Mutating a minibinder against an RsmD-family RNA methyltransferase

The target was an RsmD-family RNA methyltransferase from Peptoniphilaceae, or possibly one domain of it. Its site consisted mostly of loops, with a few strand and helix residues.

Target sequence: MRVIAGDVKGRRLKTPKDDRVRPTEDRIKENIFNLLFGPFYGTTVLDLFAGTGHMGIEFLSRGADFCWFCDNHPDSLRLIHDNLSLTGYMNKSEIVNGSFEKCLNLAKERDVQFDYVYIDPPYDQKAYYDKAVTIIAQKKLLSTGGRIIMEAPDRYEFSEYEHLTLLRKKTYGKKNIWIYESCD

Starting 65-residue minibinder: MSDLERAFREFARENGMPLTERRYRHLIRYGRQDREIREAYAEAARARGIDAERFLRLLDEAARQ

Backbone model:
């Protein structure tokens, strides 16, 4: 997995898998960011199920001011730390070791709002999508016009959510990208 | 919001530049004077077939007030 664009374009990130990067995953990341239109100066981002942190790091490379990375798996937390150190983004980052619920509660406690929230939970955890989106909307964790991006298997369908408008649903292979916008 | 800012926002929306409110605010505040920000947006616009010169002209008009 590599950073596709921005300040650290081409930087290869540490992954838990074989060093070979699958072309579809890089292409999907490219397409997601085309839907969002960078650069992202002036924004705060949340990578809620961060894994390697590659999505949050991509936002930072494309100009985002700050990113929260949430994960509760020790291997993921180590990868996030190593990749932030490797890219030089540690000082623009908050790493939250905990459940997504803990992370969202912490954001509320600190009165933090996000312009972009990326949601890509583990396989077969459809309930996590609904739960995370509902909590984000209810706690008002999106800035005005802020966006939620969900990467989900193409078999998942999502309902309407209070305080959110579906802007885009786009299919890339066996995945759908859902983009919601905060409504006032 | 001024008429010039409204025109800038409309141009961005019509050309598929789905900026959040915070990004509009940041761009209006800093985009006229910050060369790195201007070049990044111009490059992104050109990559999408958007008229970067018109984008920057409208930004400058909106930010001048």
């Amino acid at each position: 997995m590599r950073v596709i664009a921005g300040d650290v374009k081409g930087r290869r990130l540490k992954t838990p898998k074989d060093d070979r990067v699958r072309p579809t995953e890089d292409r999907i990341k490219e397409n997601i960011f085309n839907l969002l239109f960078g650069p992202f100066y002036g924004t705060t981002v949340l990578d809620l199920f961060a894994g390697t942190g590659h999505m949050g790091i991509e936002f930072l490379s494309r100009g985002a001011d700050f990113c929260w990375f949430c994960d509760n798996h020790p291997d993921s937390l180590r990868l996030i730390h190593d990749n932030l150190s490797l890219t030089g983004y540690m000082n623009k980052s908050e790493i939250v070791n905990g459940s997504f619920e803990k992370c969202l509660n912490l954001a509320k406690e600190r009165d933090v709002q996000f312009d972009y929230v990326y949601i890509d939970p583990p396989y077969d955890q459809k309930a996590y999508y609904d739960k995370a989106v509902t909590i984000i909307a209810q706690k008002k964790l999106l800035s005005t016009g802020g966006r939620i991006i969900m990467e989900a298997p193409d078999r998942y369908e999502f309902s309407e959510y209070e305080h959110l408008t579906l802007l885009r649903k786009k299919t890339y292979g066996k995945k759908n990208i859902w983009i919601y916008e905060s409504c006032d | 919001m001024s008429d010039l800012e409204r025109a800038f926002r409309e141009f961005a929306r019509e050309n598929g530049m789905p900026l959040t409110e915070r990004r509009y605010r940041h761009l209006i505040r800093y985009g006229r004077q910050d060369r790195e920000i201007r070049e990044a947006y111009a490059e992104a616009a050109r990559a999408r077939g958007i008229d970067a010169e018109r984008f920057l002209r409208l930004l400058d008009e909106a930010a001048r007030q």

At the start, binder loop residues 17–20 lay against target Phe37, Tyr116, Gly145 and Arg147. The binder's second helix met the target around Phe40–Thr43, Asp115 and Thr144, while its third covered target Phe37, Pro39 and Tyr41.

All structures and changes in binding came from computation, not experiment. Each candidate was made from, and compared with, the best design so far, called the reference.

1. Leucine in place of Met17, with alanine in place of His26, was predicted to destabilize the complex greatly. The loop methionine had touched target Phe37, and the second-helix histidine had rested against target Tyr41 and Gly42. No reliable pose emerged, and the two effects could not be separated.

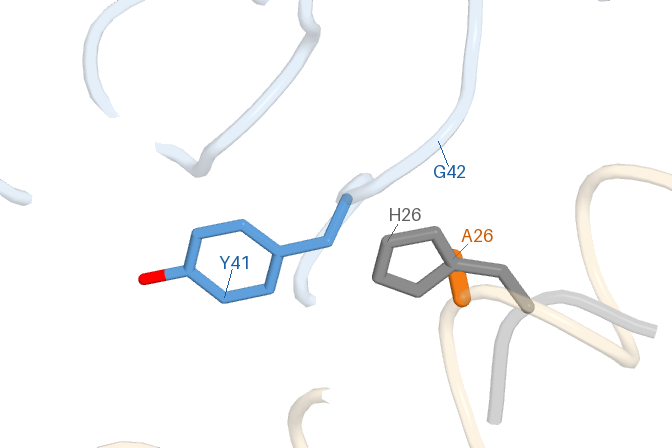
Alanine in place of His26 near target Tyr41 and Gly42, with the old side chain gray, the new one orange and target residues blue. The close-ups each come from a single predicted structure, whose polar contacts are dashed; a bond that most other predictions lack is treated as absent in the text.

2. Tryptophan in place of Pro18 and aspartate in place of Leu19 were predicted to impair binding severely. Both original loop residues had leaned on target Phe37, and the candidate could not be placed with confidence. A charge beside that ring, or the bulk of tryptophan, may have been responsible.

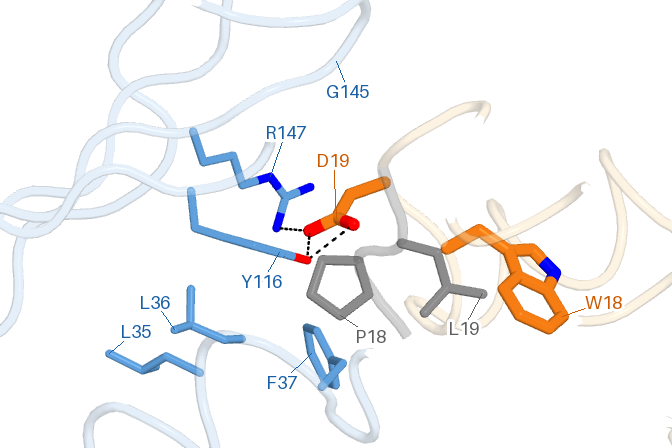
Tryptophan in place of Pro18 and aspartate in place of Leu19, near target Phe37, Tyr116 and Arg147.

3. With aspartate in place of Leu19 and threonine in place of Arg23, the candidate was expected to be a much weaker binder. From the second helix, arginine had hydrogen-bonded to target Tyr116 and the backbone of target Phe37 and Pro39. Threonine was probably too short to do the same, although the pose was uncertain.

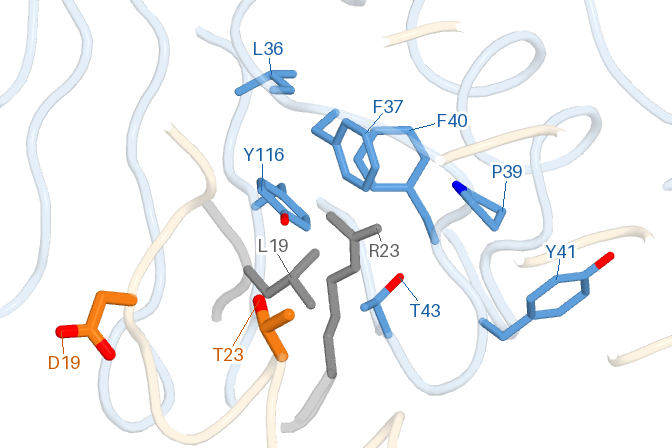
Aspartate in place of Leu19 and threonine in place of Arg23, overlaid on the earlier pose near target Phe37, Pro39 and Tyr116.

4. Tyrosine in place of Gly16, with isoleucine in place of Ala44, was predicted to destabilize the complex sharply. The loop glycine had grazed target Phe37, and the third-helix alanine had sat against it. Lost loop flexibility or an awkward branched side chain could explain why no dependable pose emerged.

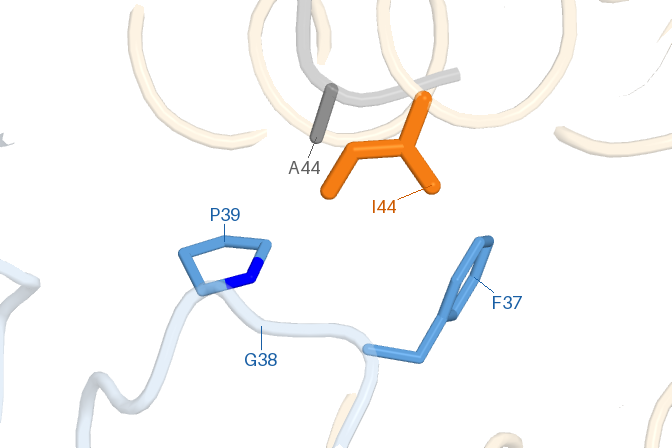
Isoleucine in place of Ala44, near target Phe37, Gly38 and Pro39.

5. Phenylalanine in place of binder Tyr41 and glutamine in place of Arg48 were predicted to impair binding. Both original third-helix residues had contacted target Phe37, with the tyrosine also reaching target Pro39. A hydroxyl and a positive charge went together, and the new contacts were uncertain.

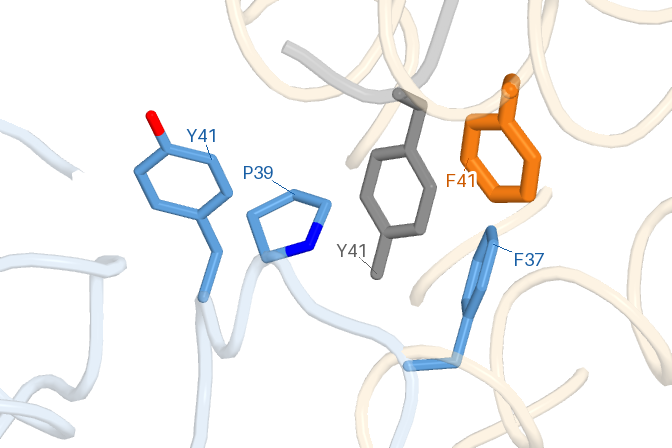
Phenylalanine in place of binder Tyr41, overlaid on the earlier pose near target Phe37, Pro39 and Tyr41.

6. Isoleucine in place of Glu36, with phenylalanine in place of binder Tyr41, was expected to give a far weaker binder. The third-helix glutamate had only brushed target Tyr41. As in candidate 5, no trustworthy pose was found, casting suspicion on the shared phenylalanine.

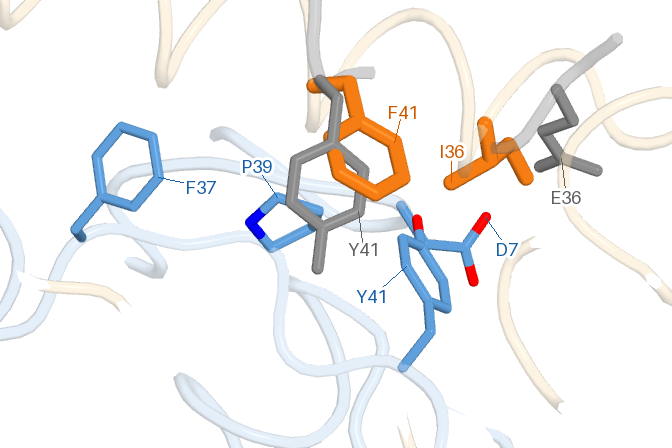
Isoleucine in place of Glu36 and phenylalanine in place of binder Tyr41, near target Asp7, Phe37, Pro39 and Tyr41.

7. Histidine in place of Glu21 and leucine in place of binder Tyr41 were predicted to impair binding greatly. The second-helix glutamate had touched target Thr144. Leucine may have fitted target Phe37 and Pro39 less well than a flat ring, but the binding geometry was unresolved.

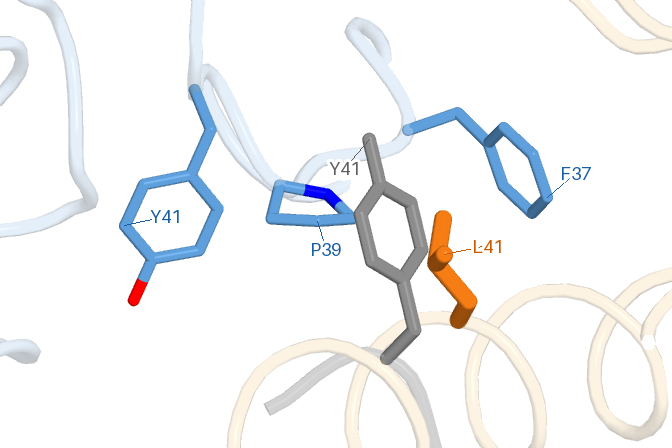
Leucine in place of binder Tyr41, near target Phe37, Pro39 and Tyr41.

8. Glycine in place of Pro18 and histidine in place of Arg48 were predicted to stabilize the complex greatly, and this candidate became the reference. Glycine kept the backbone hydrogen bond to target Arg147, and histidine still met target Phe37. Binder residues 18 and 19 lost contact with that ring, while binder Arg22 gained contacts with target Gln113 and Ser143. A more flexible loop may have let the binder settle differently.

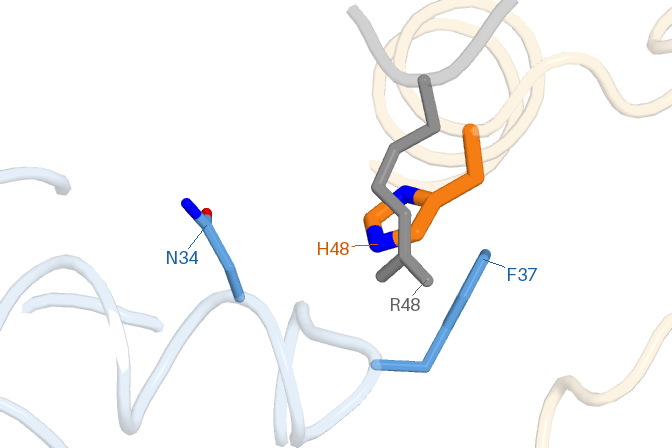
Histidine in place of Arg48, near target Asn34 and Phe37.

9. Asparagine in place of Arg22 was predicted to improve binding and was carried forward. This second-helix position exchanged a salt bridge with target Asp115 for a hydrogen bond, and gave up target Gln113 and Ser143. The contacts alone did not explain the gain, though a shorter side chain may have cost less to immobilize.

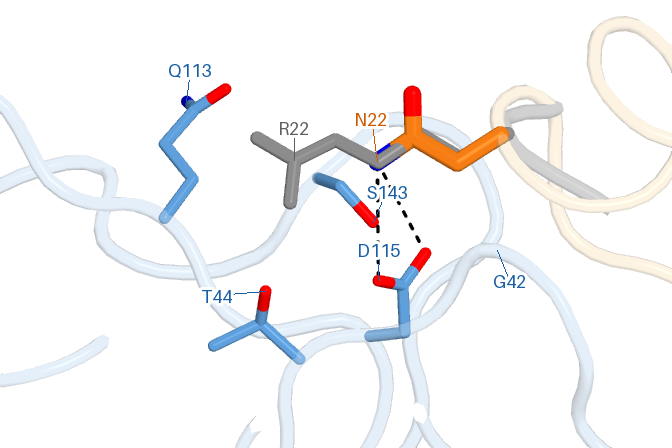
Asparagine in place of Arg22, near target Gln113, Asp115 and Ser143.

10. With isoleucine in place of both Gly18 and Ala44, the candidate was expected to be a much weaker binder. The original residues had met target Arg147 and Phe37, respectively. As in candidate 4, isoleucine at position 44 accompanied an unreliable pose, but losing the loop glycine may also have mattered.

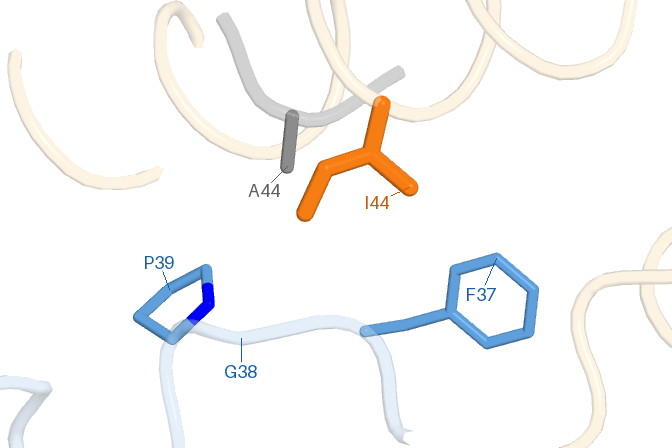
Isoleucine in place of Ala44, beside target Phe37, Gly38 and Pro39.

11. Phenylalanine in place of binder Tyr41, this time alone, was predicted to destabilize the complex severely. The ring still lay against target Phe37 and Pro39. That implicated the missing hydroxyl, although no hydrogen bond to the target accounted for its importance.

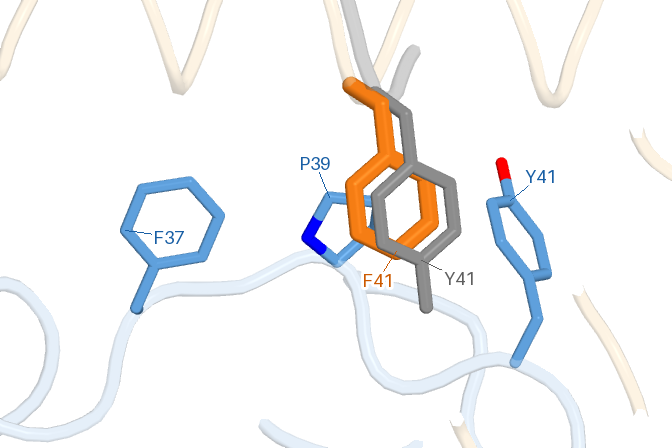
Phenylalanine in place of binder Tyr41, near target Phe37, Pro39 and Tyr41.

12. Proline in place of Gly18 was predicted to impair binding. The backbone hydrogen bond to target Arg147 survived, so proline's rigidity may have been the cost. This reversal suggested that glycine had contributed to the gain in candidate 8.

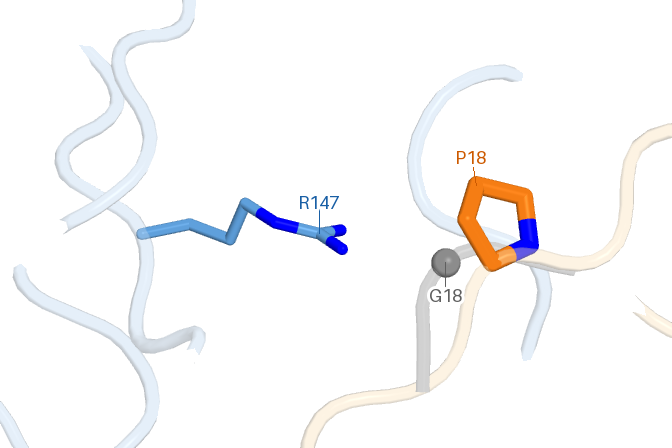
Proline in place of Gly18, near target Arg147.

13. Asparagine in place of His48 was predicted to leave binding essentially unchanged, and the reference kept histidine. Both side chains contacted target Phe37, suggesting that this position did not need a ring.

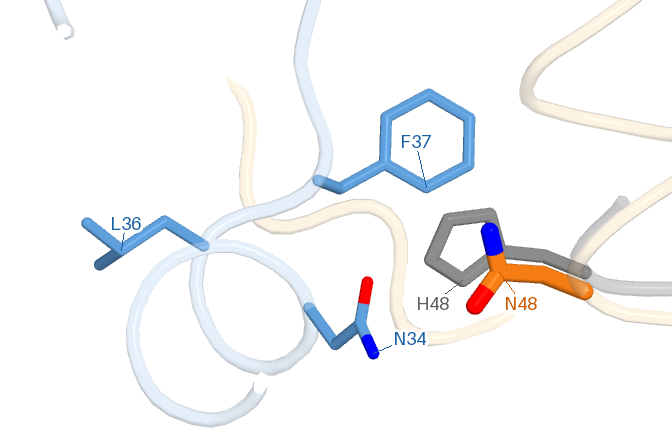
Asparagine in place of His48, near target Asn34, Leu36 and Phe37.

14. Glutamine in place of Glu21 and leucine in place of His26 were predicted to destabilize the complex greatly. The glutamate had shared a backbone-to-backbone hydrogen bond with target Thr144, and the histidine had covered target Tyr41 and Gly42. Glutamine could in principle keep that bond, but without a credible pose neither mutation could be singled out.

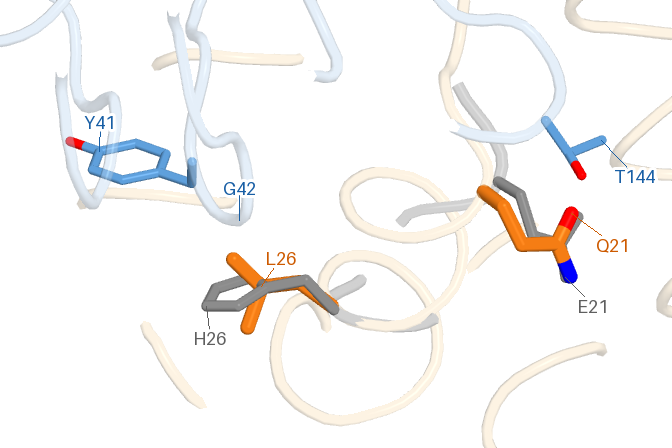
Glutamine in place of Glu21 and leucine in place of His26, near target Tyr41, Gly42 and Thr144.

15. Methionine in place of binder Tyr41 was expected to give a weaker binder. It preserved the contacts with target Phe37 and Pro39, as phenylalanine had. Its flexibility may have softened the loss, but nonpolar contact alone apparently could not replace tyrosine.

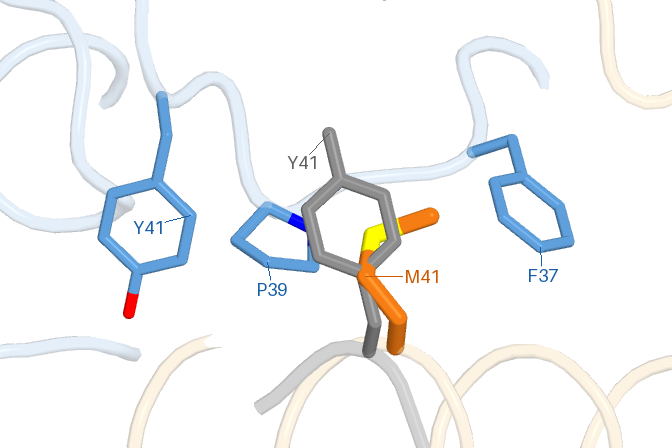
Methionine in place of binder Tyr41, near target Phe37, Pro39 and Tyr41.

16. Valine in place of Ile37 was predicted to impair binding. This third-helix position still touched target Tyr41, but with one carbon fewer it probably covered less of the ring.

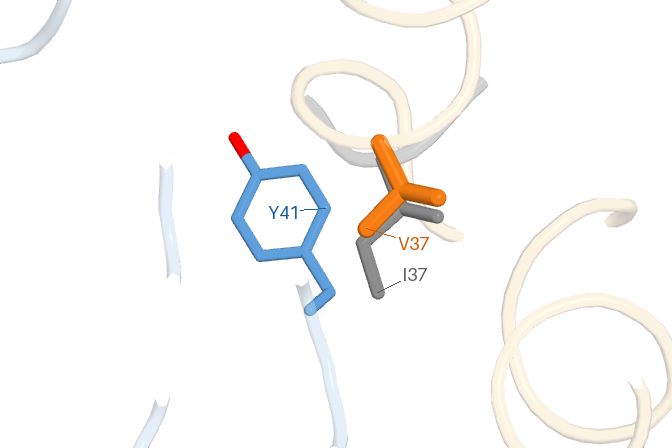
Valine in place of Ile37, near target Tyr41.

17. Isoleucine in place of Met17 and tyrosine in place of Asn22 were predicted to destabilize the complex sharply. Isoleucine still met target Phe37, while tyrosine touched target Asp115 and Ser143 without asparagine's hydrogen bond. Binder Gly18 also lost its bond to target Arg147, and binder Arg23 its packing against target Phe40 and Tyr116, suggesting a wider shift.

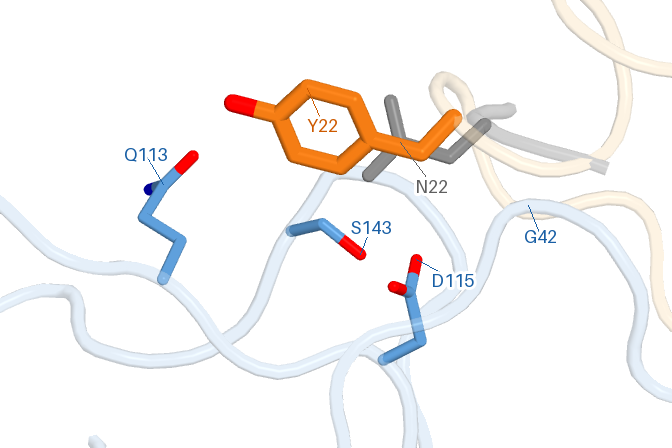
Tyrosine in place of Asn22, near target Asp115 and Ser143.

18. With alanine in place of Arg23 and phenylalanine in place of Ala44, the candidate was expected to be a weaker binder. Alanine lost arginine's hydrogen bonds and only skimmed the target. Phenylalanine spread over target Phe37, Gly38 and Pro39, and binder Glu36 no longer sat near the like charge of target Asp7. Those changes may have partly offset the loss.

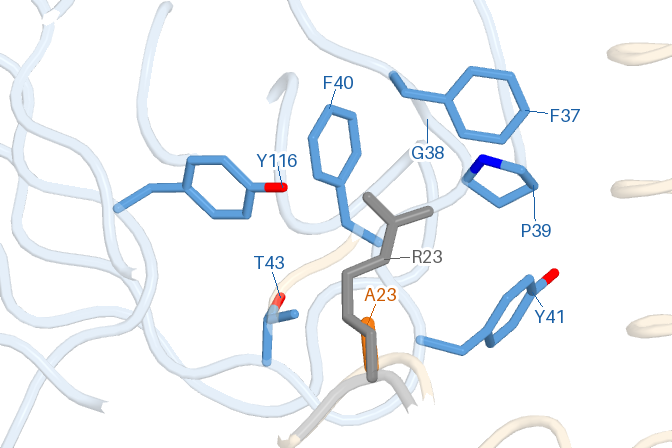
Alanine in place of Arg23, near target Phe37, Pro39, Phe40 and Tyr116.

The best design was candidate 9, which carried Gly18, Asn22 and His48 and was expected to be a much stronger binder than the starting design.

Final sequence: MSDLERAFREFARENGMGLTENRYRHLIRYGRQDREIREAYAEAARAHGIDAERFLRLLDEAARQ

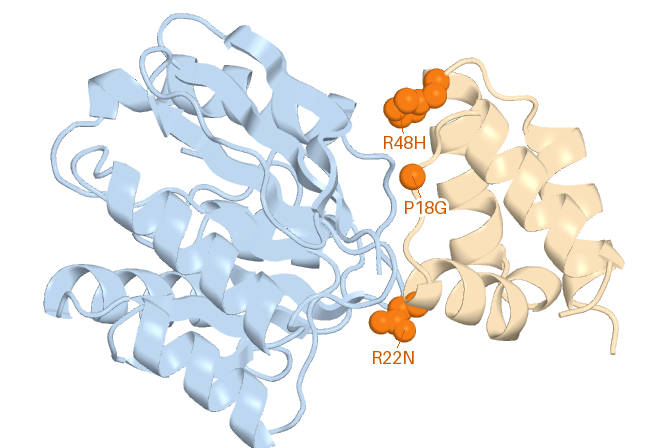
The final complex, with the target pale blue, the binder pale orange and side chains that differ from the start as orange spheres.

Overall, the predictions favored a binder that covered target Phe37, Pro39 and Tyr41 with mostly nonpolar side chains and made hydrogen bonds alongside them. Single mutations supported four binder choices: tyrosine at 41 over phenylalanine or methionine, isoleucine at 37 over valine, glycine at 18 over proline, and asparagine at 22 over arginine, facing target Asp115. Position 48 accepted histidine or asparagine.

The predictions also favored keeping binder Arg23 for its long hydrogen-bonding reach, and Met17, His26 and Ala44 against the target's aromatic rings, although these were changed only in pairs. With the same caveat, they disfavored aspartate at binder position 19 and isoleucine at 44, both near target Phe37.